The target is an HPr domain-containing protein from a Clostridiales bacterium: MRELYVTLPDVQRVQKFVSTLTKLNGDFELVSGGHVLDARSLMGIFTLDLAHPILLRVYDESQPNINAMRPFLADGEEEIR

The starting binder is a nanobody: QVQLQESGGGLVQAGGSLRLSCAASGSISSIDGMGWYRQAPGKQRELVAAIVNGDDTHYANSVKGRFTISRDNAANTVYLQMNSLKPEDTAVYYCNVVRLDSSGRLYDYWGQGTQVTVSS

Here is the predicted structure of the unmutated complex.
């Protein structure tokens, strides 16, 4: 499991993020304020504090999965291992 | 369990208005978000509008300025006021609710959908 911070500042970015995840294999979770949700839950994402970076759990750490997250990474998450 | 009942769809001419309603019932004590998605034939379902955490609203760019989401917390009902309707707004509109469970996990619930048809 890999933990990354993502920024999802508006509806268009959230929709692109969820659309991206729909094409990938494996589980992805967002964690904010002690709550956990399926990262593919678009409505659920809007219940989170979107003004700040959100913790993403990538359970399948395959290179395609990690690379697909690059456009959404928060500042300072530029290095993908 | 949460049950959702949508109403207010129908046929309307371009430039017209409709108001959708969605009433939630069942285990509704911790509803964290309510909103509307739509799906046109051959297209992916898309978010139209959401109202979360009380009064925080979000809209798809294609509907901003034309659609207004609101909720009646006492009735656990969400509304979508749709003005200046266009043929491209034609779709099945689905109510969606997210509810926090006792484990701290959010779950989605879906209505059966209501048809909106905008004629040119």
């Amino acid at each position: 499991m890999r933990e990354l911070y993502v920024t999802l500042p508006d509806v268009q970015r959230v929709q692109k993020f969820v659309s991206t995840l729909t094409k990938l294999n494996g589980d992805f979770e967002l964690v904010s304020g002690g709550h956990v949700l399926d990262a593919r839950s678009l409505m659920g994402i809007f219940t989170l504090d979107l003004a700040h970076p959100i913790l993403l759990r990538v359970y399948d750490e395959s290179q395609p999965n990690i690379n697909a997250m690059r456009p959404f990474l928060a500042d300072g998450e530029e290095e993908i291992r | 369990q949460v049950q959702l009942q949508e109403s207010g769809g129908g046929l309307v001419q371009a430039g017209g208005s409709l108001r959708l309603s969605c009433a939630a019932s069942g285990s509704i004590s911790s509803i964290d978000g309510m909103g509307w998605y739509r799906q046109a034939p051959g297209k992916q379902r898309e978010l139209v509008a959401a109202i979360v955490n009380g009064d925080d609203t979000h809209y798809a760019n294609s509907v901003k300025g034309r659609f207004t989401i609101s909720r009646d917390n006492a009735a656990n009902t969400v509304y979508l006021q749709m003005n200046s309707l266009k043929p491209e707004d034609t779709a099945v509109y689905y109510c969606n609710v997210v509810r926090l469970d006792s484990s701290g996990r959010l779950y989605d619930y879906w209505g059966q959908g209501t048809q909106v048809t905008v004629s040119s």

Residues are numbered sequentially along each chain, not by an antibody scheme. The site has two parts. A helical stretch of the target presents L42, M43, F46 and T47, a largely nonpolar patch that the nanobody covers with framework residues Y37 and L47, with CDR2, and with N96 and V98 of CDR3. Beside it, the target strand carrying H35, V36 and L37 pairs with the CDR3 backbone, while target E29 and S41 offer polar contacts. Every structure here is computed, and every statement about binding comes from a prediction of the interface rather than a measurement.

The first mutant, H58I in CDR2, is predicted to boost binding greatly. The histidine lies against target V11 and F46, whereas the isoleucine touches only F46. The gain therefore seems to lie in the character of the contact: a fully nonpolar side chain probably suits the phenyl ring better than a polar imidazole does. H58I is carried forward in the parent sequence, the best design so far, on which each new mutant is built.

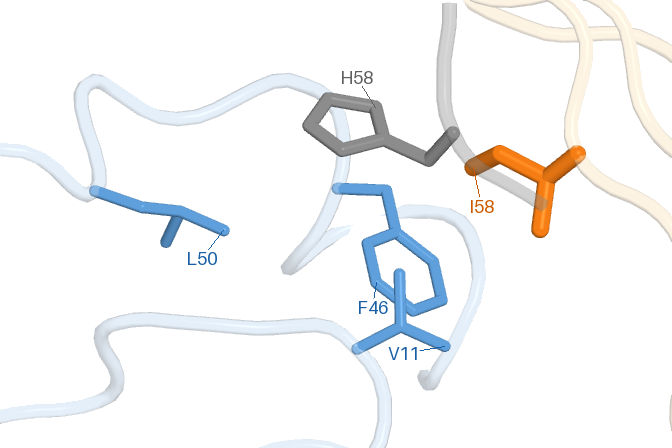
H58I, with the old side chain in gray, the new one in orange, and target V11, F46 and L50 in blue. Here and below, any dashes link polar atoms that lie close in one sampled model; a bond that most other predictions lack is treated as absent in the text.

With R105T in CDR3, computed binding goes down sharply. The arginine forms a salt bridge with target E29 and also rests against V36. Threonine is short and uncharged, so it is unlikely to do either job, although the mutant cannot be placed reliably enough to show this. R105 stays.

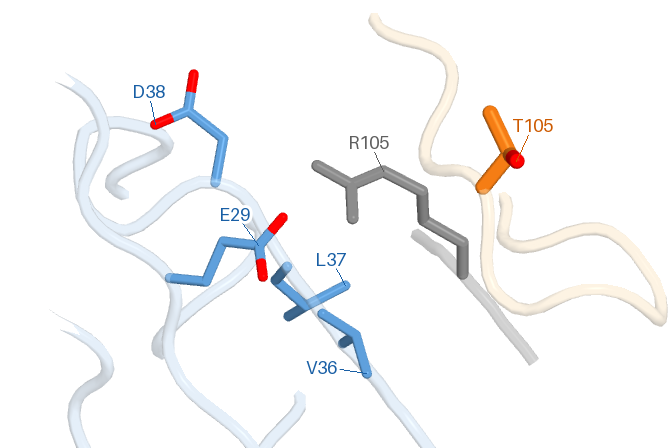
R105T beside target E29, V36, L37 and D38.

G33I, in CDR1, is expected to make a much weaker binder. The glycine only grazes target M43, and with isoleucine there is no dependable model of the complex. A branched side chain may simply not fit where there was only a hydrogen.

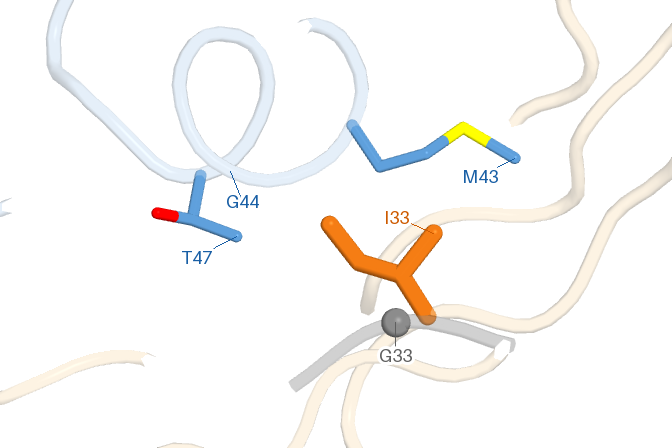
G33I with target M43, G44 and T47.

The modelled interaction also gets much weaker with V52M in CDR2. The valine sits against target F46 and T47, while the methionine mutant has no well-defined binding mode. Both side chains are nonpolar, which points to shape as the problem, with a long, flexible chain replacing a compact one.

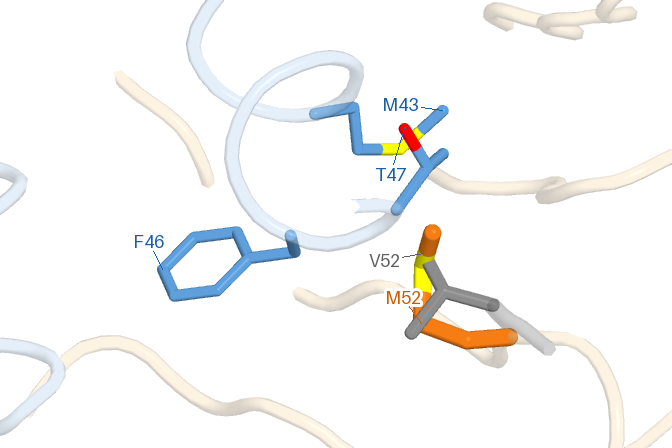
V52M near target M43, F46 and T47.

V98L, in CDR3, is expected to enhance affinity. Leucine touches the same target residues as valine, M43 and G44, and binder V52 now reaches M43 as well. The extra carbon plausibly tightens the nonpolar enclosure around that methionine. L98 joins I58 in the parent sequence.

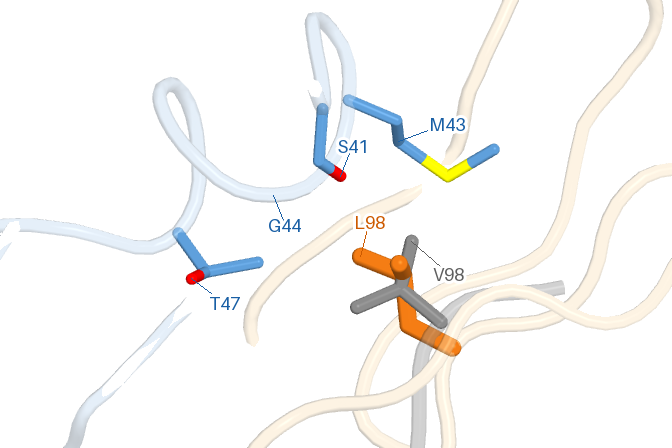
V98L with target S41, M43, G44 and T47.

G35A, in CDR1, is predicted to diminish binding. The glycine scarcely meets target M43, and the new methyl group makes proper contact with it. However, binder Y37 and N96 lose their packing against M43, and binder N53 loses its hydrogen bond to the backbone of target T47. The methyl seems to nudge the helix out of its seat, costing more than it adds, so the glycine is retained.

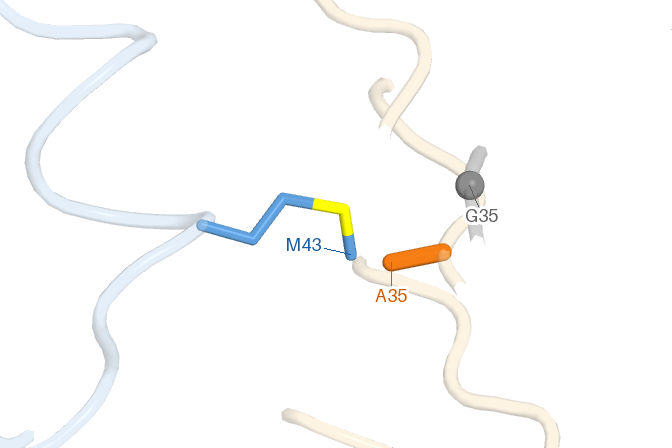
G35A and target M43.

For L98P, computed binding goes down steeply. The leucine covers target M43 and G44, but the proline mutant cannot be positioned with any certainty. Proline has less reach, lacks an amide hydrogen and restricts the backbone, so it could both uncover M43 and distort the base of CDR3.

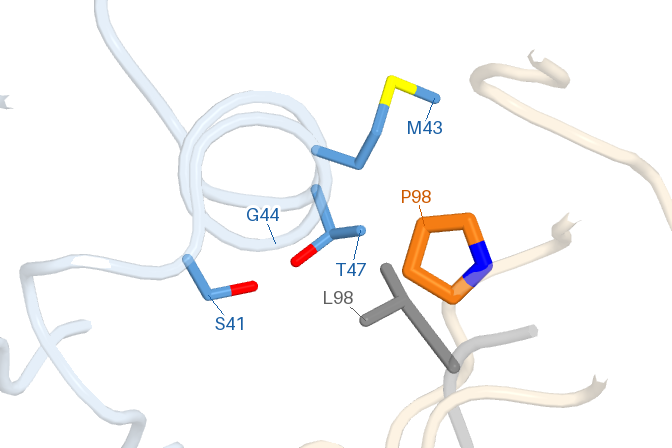
L98P alongside target S41, M43, G44 and T47.

Further along CDR3, L106S makes the modelled interaction weaker. The leucine leans on target L37 while its backbone hydrogen-bonds to that of V36. Serine gives up both and bonds to the backbone of target D38 instead. Binder Q44 gains a hydrogen bond to target S19, but binder Y37, L100 and R105 lose their packing against M43, H35 and V36, respectively. The leucine side chain probably helps hold the loop in register along the target strand.

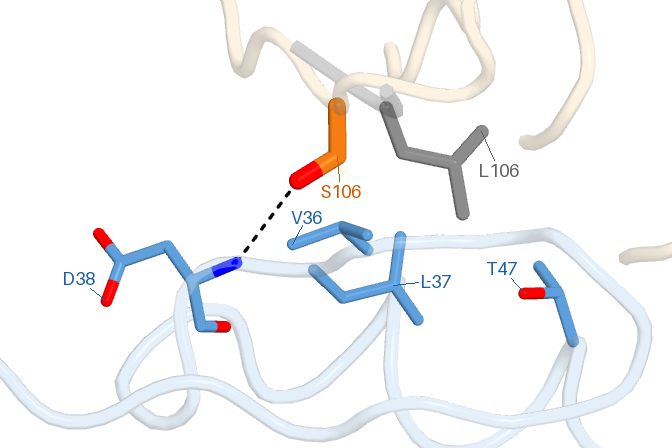
L106S with target V36, L37, D38 and T47.

G35R is expected to reduce affinity severely. It puts a long, charged side chain where glycine just brushes target M43, and no trustworthy arrangement of the two proteins emerges. Since even alanine disturbs the neighboring contacts, lack of room is the likeliest explanation.

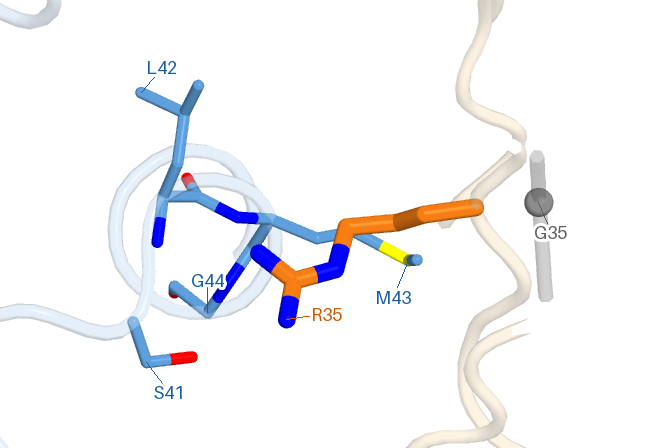
G35R laid onto the pose of the parent sequence, with target S41, L42, M43 and G44.

R105M is expected to be a weaker binder than the parent sequence. Methionine preserves the arginine's contact with target V36 but cannot form the salt bridge to E29, which suggests that the charge pair matters in itself. The drop is milder than that seen earlier with threonine, perhaps because a long side chain still does the nonpolar part of the job.

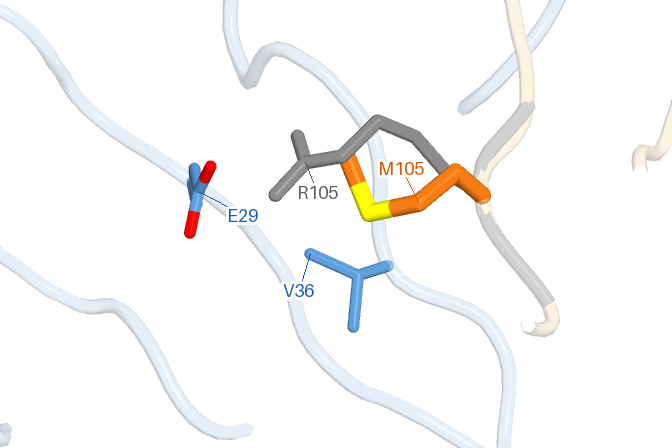
R105M next to target E29 and V36.

Computed binding goes down with L106A. The alanine only skims target L37 and S41, and the backbone hydrogen bonds to V36 disappear from both binder positions 104 and 106. The nanobody appears to shift: its L100 moves from target H35 to T47, its L47 leaves L42 and makes a backbone hydrogen bond to Q15, and its Q44 bonds to S19. As with serine, the strand pairing seems to need a substantial side chain resting on L37.

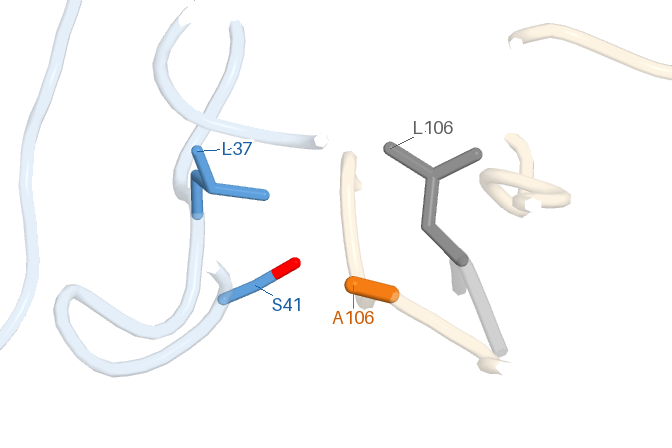
L106A with target L37 and S41, the old binder laid onto the new pose.

L100D, in CDR3, is predicted to diminish binding. The leucine's nonpolar contact with target H35 becomes a hydrogen bond, while binder L98 gains contact with target T47 and binder L106 with H35. These contacts alone do not explain the loss. One possibility is that stripping water from the carboxylate costs more than the new bond returns.

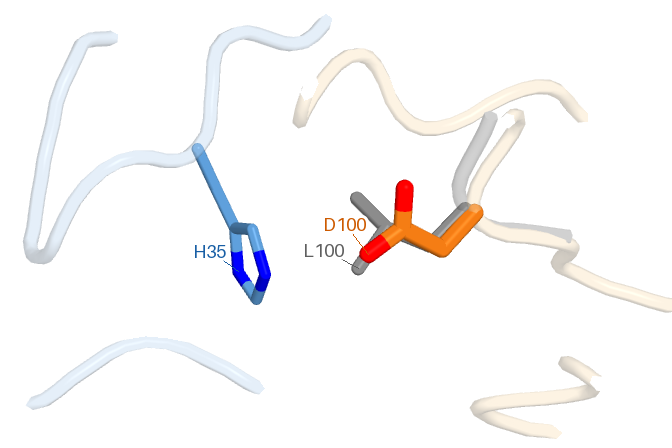
L100D and target H35.

With G33N, the modelled interaction gets far weaker. The glycine lies at the fringe of target M43, and the asparagine mutant yields no reliable complex to inspect. A polar side chain thus fares as poorly as the nonpolar isoleucine, hinting that the issue is space or backbone conformation.

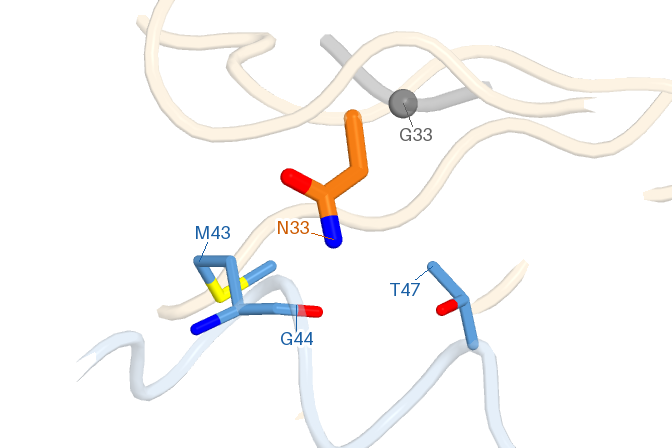
G33N near target M43, G44 and T47.

L98Q is expected to reduce affinity greatly. Glutamine is roughly the size of leucine, but it brings an amide to the spot where leucine meets target M43 and G44. Its own contacts are unknown because the placement is uncertain, but the amide would presumably be buried without a good hydrogen-bonding partner.

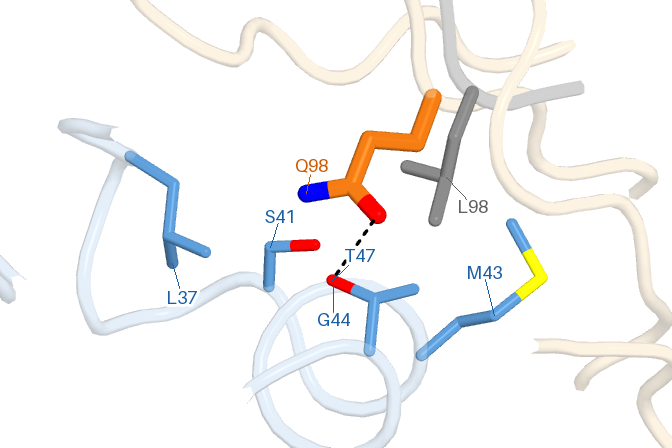
L98Q with target L37, S41, M43, G44 and T47.

At the same position, L98R sends computed binding far down. Again the leucine's contacts with target M43 and G44 give way to an ill-defined complex. Arginine adds both length and charge, and taken with valine, proline and glutamine, it suggests that this spot needs an aliphatic side chain of moderate size on an ordinary backbone.

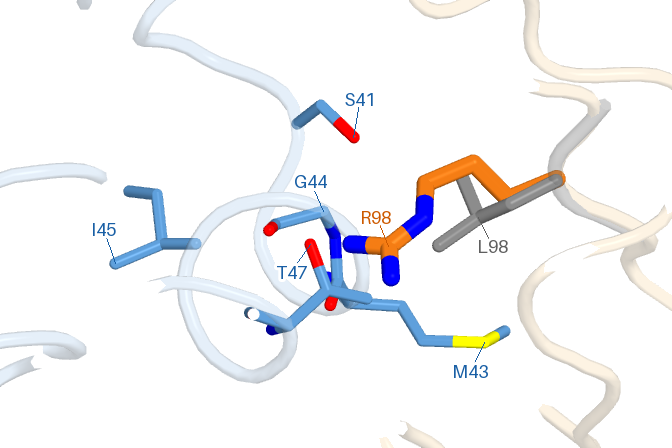
L98R laid onto the pose of the parent sequence, with target S41, M43, G44, I45 and T47.

N96W, at the start of CDR3, is predicted to diminish binding drastically. The asparagine touches target M43, and tryptophan reaches both M43 and L42. In exchange, binder Y37 loses its packing against M43 and binder L47 comes away from F46. The bulky indole probably acts as a wedge that holds the framework off the helix.

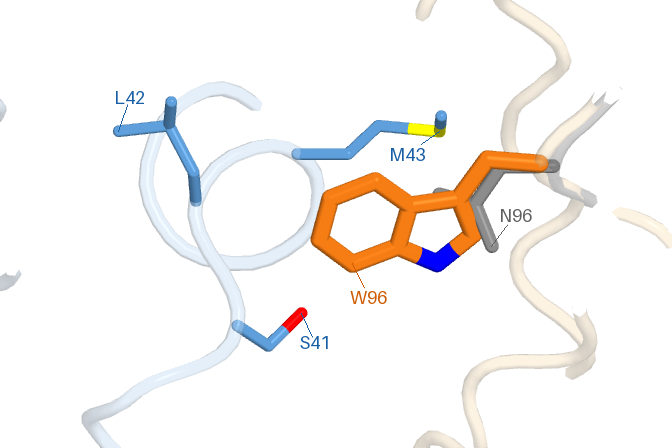
N96W beside target S41, L42 and M43.

G33H is expected to be a far weaker binder. In place of the glycine's glancing contact with target M43, there is no convincing bound arrangement at all. Branched, amide and aromatic side chains have now given the same result, so the position likely depends on glycine's small size or its backbone freedom.

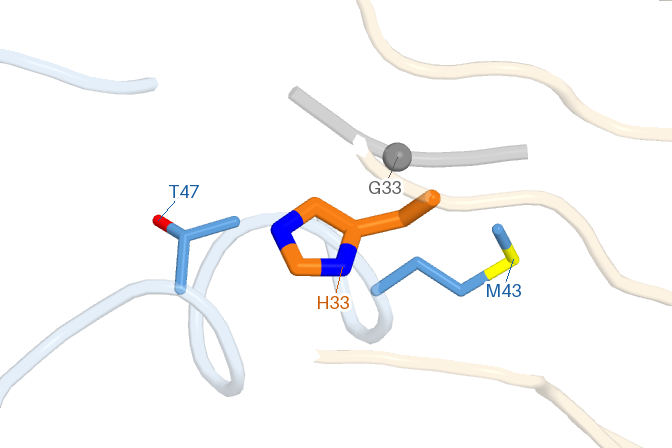
G33H with target M43 and T47.

With L100Y, the modelled interaction gets stronger. Tyrosine keeps the leucine's contact with target H35 and extends to T47, which it both touches and hydrogen-bonds. Binder V52 loses its contact with target M43, and binder L98 its contact with G44, but the new reach apparently outweighs this. Unlike aspartate, tyrosine adds a hydrogen bond while staying neutral and keeping a broad surface against H35. The change is kept.

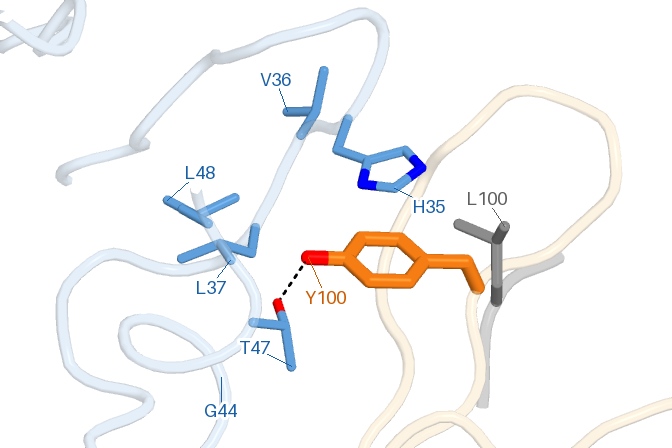
L100Y with target H35, V36, L37, G44, T47 and L48.

The best design overall combines H58I, V98L and L100Y. It is expected to be a much stronger binder than the starting nanobody, and its interface is predicted with confidence.

Its sequence is: QVQLQESGGGLVQAGGSLRLSCAASGSISSIDGMGWYRQAPGKQRELVAAIVNGDDTIYANSVKGRFTISRDNAANTVYLQMNSLKPEDTAVYYCNVLRYDSSGRLYDYWGQGTQVTVSS

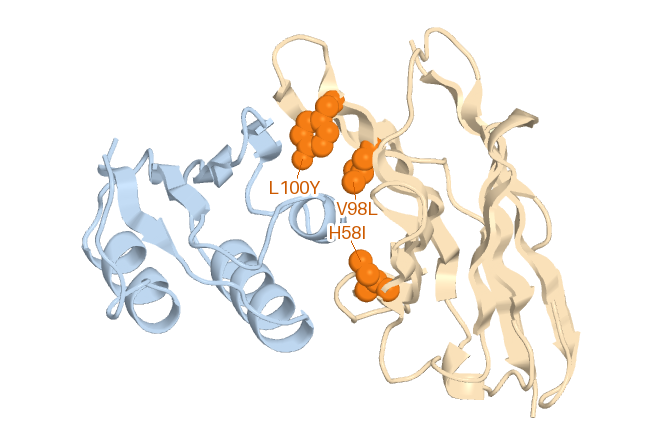
The whole final complex, with the target in pale blue, the binder in pale orange, and the side chains changed by H58I, V98L and L100Y as orange spheres.

The predictions favor a binder that encloses target M43 snugly without crowding it. Binder Y37, A50, N96 and L98 form that enclosure, with leucine the best residue tried at 98, and Y37 also bonds to the methionine's backbone. Over target F46, they favor compact, branched nonpolar side chains, valine at 52 and isoleucine at 58, with N53 alongside bonding to the backbone of target T47.

Along the target strand, the favored CDR3 pairs its backbone with V36 through positions 104 and 106, with leucine at 106 resting on L37. It has arginine at 105 to pair with target E29, and tyrosine at 100 to bridge H35 and T47. Binder D108 adds a hydrogen bond to target S41, though no mutant tests it.

The predictions argue against replacing the glycines at 33 and 35, adding length at 52 or bulk at 96, and putting proline or a polar or charged residue at 98. They also disfavor aspartate at 100, loss of the positive charge at 105 and a small side chain at 106. On this surface, a new contact is seldom predicted to help if it loosens the framework's hold on the helix or the pairing of CDR3 with the strand.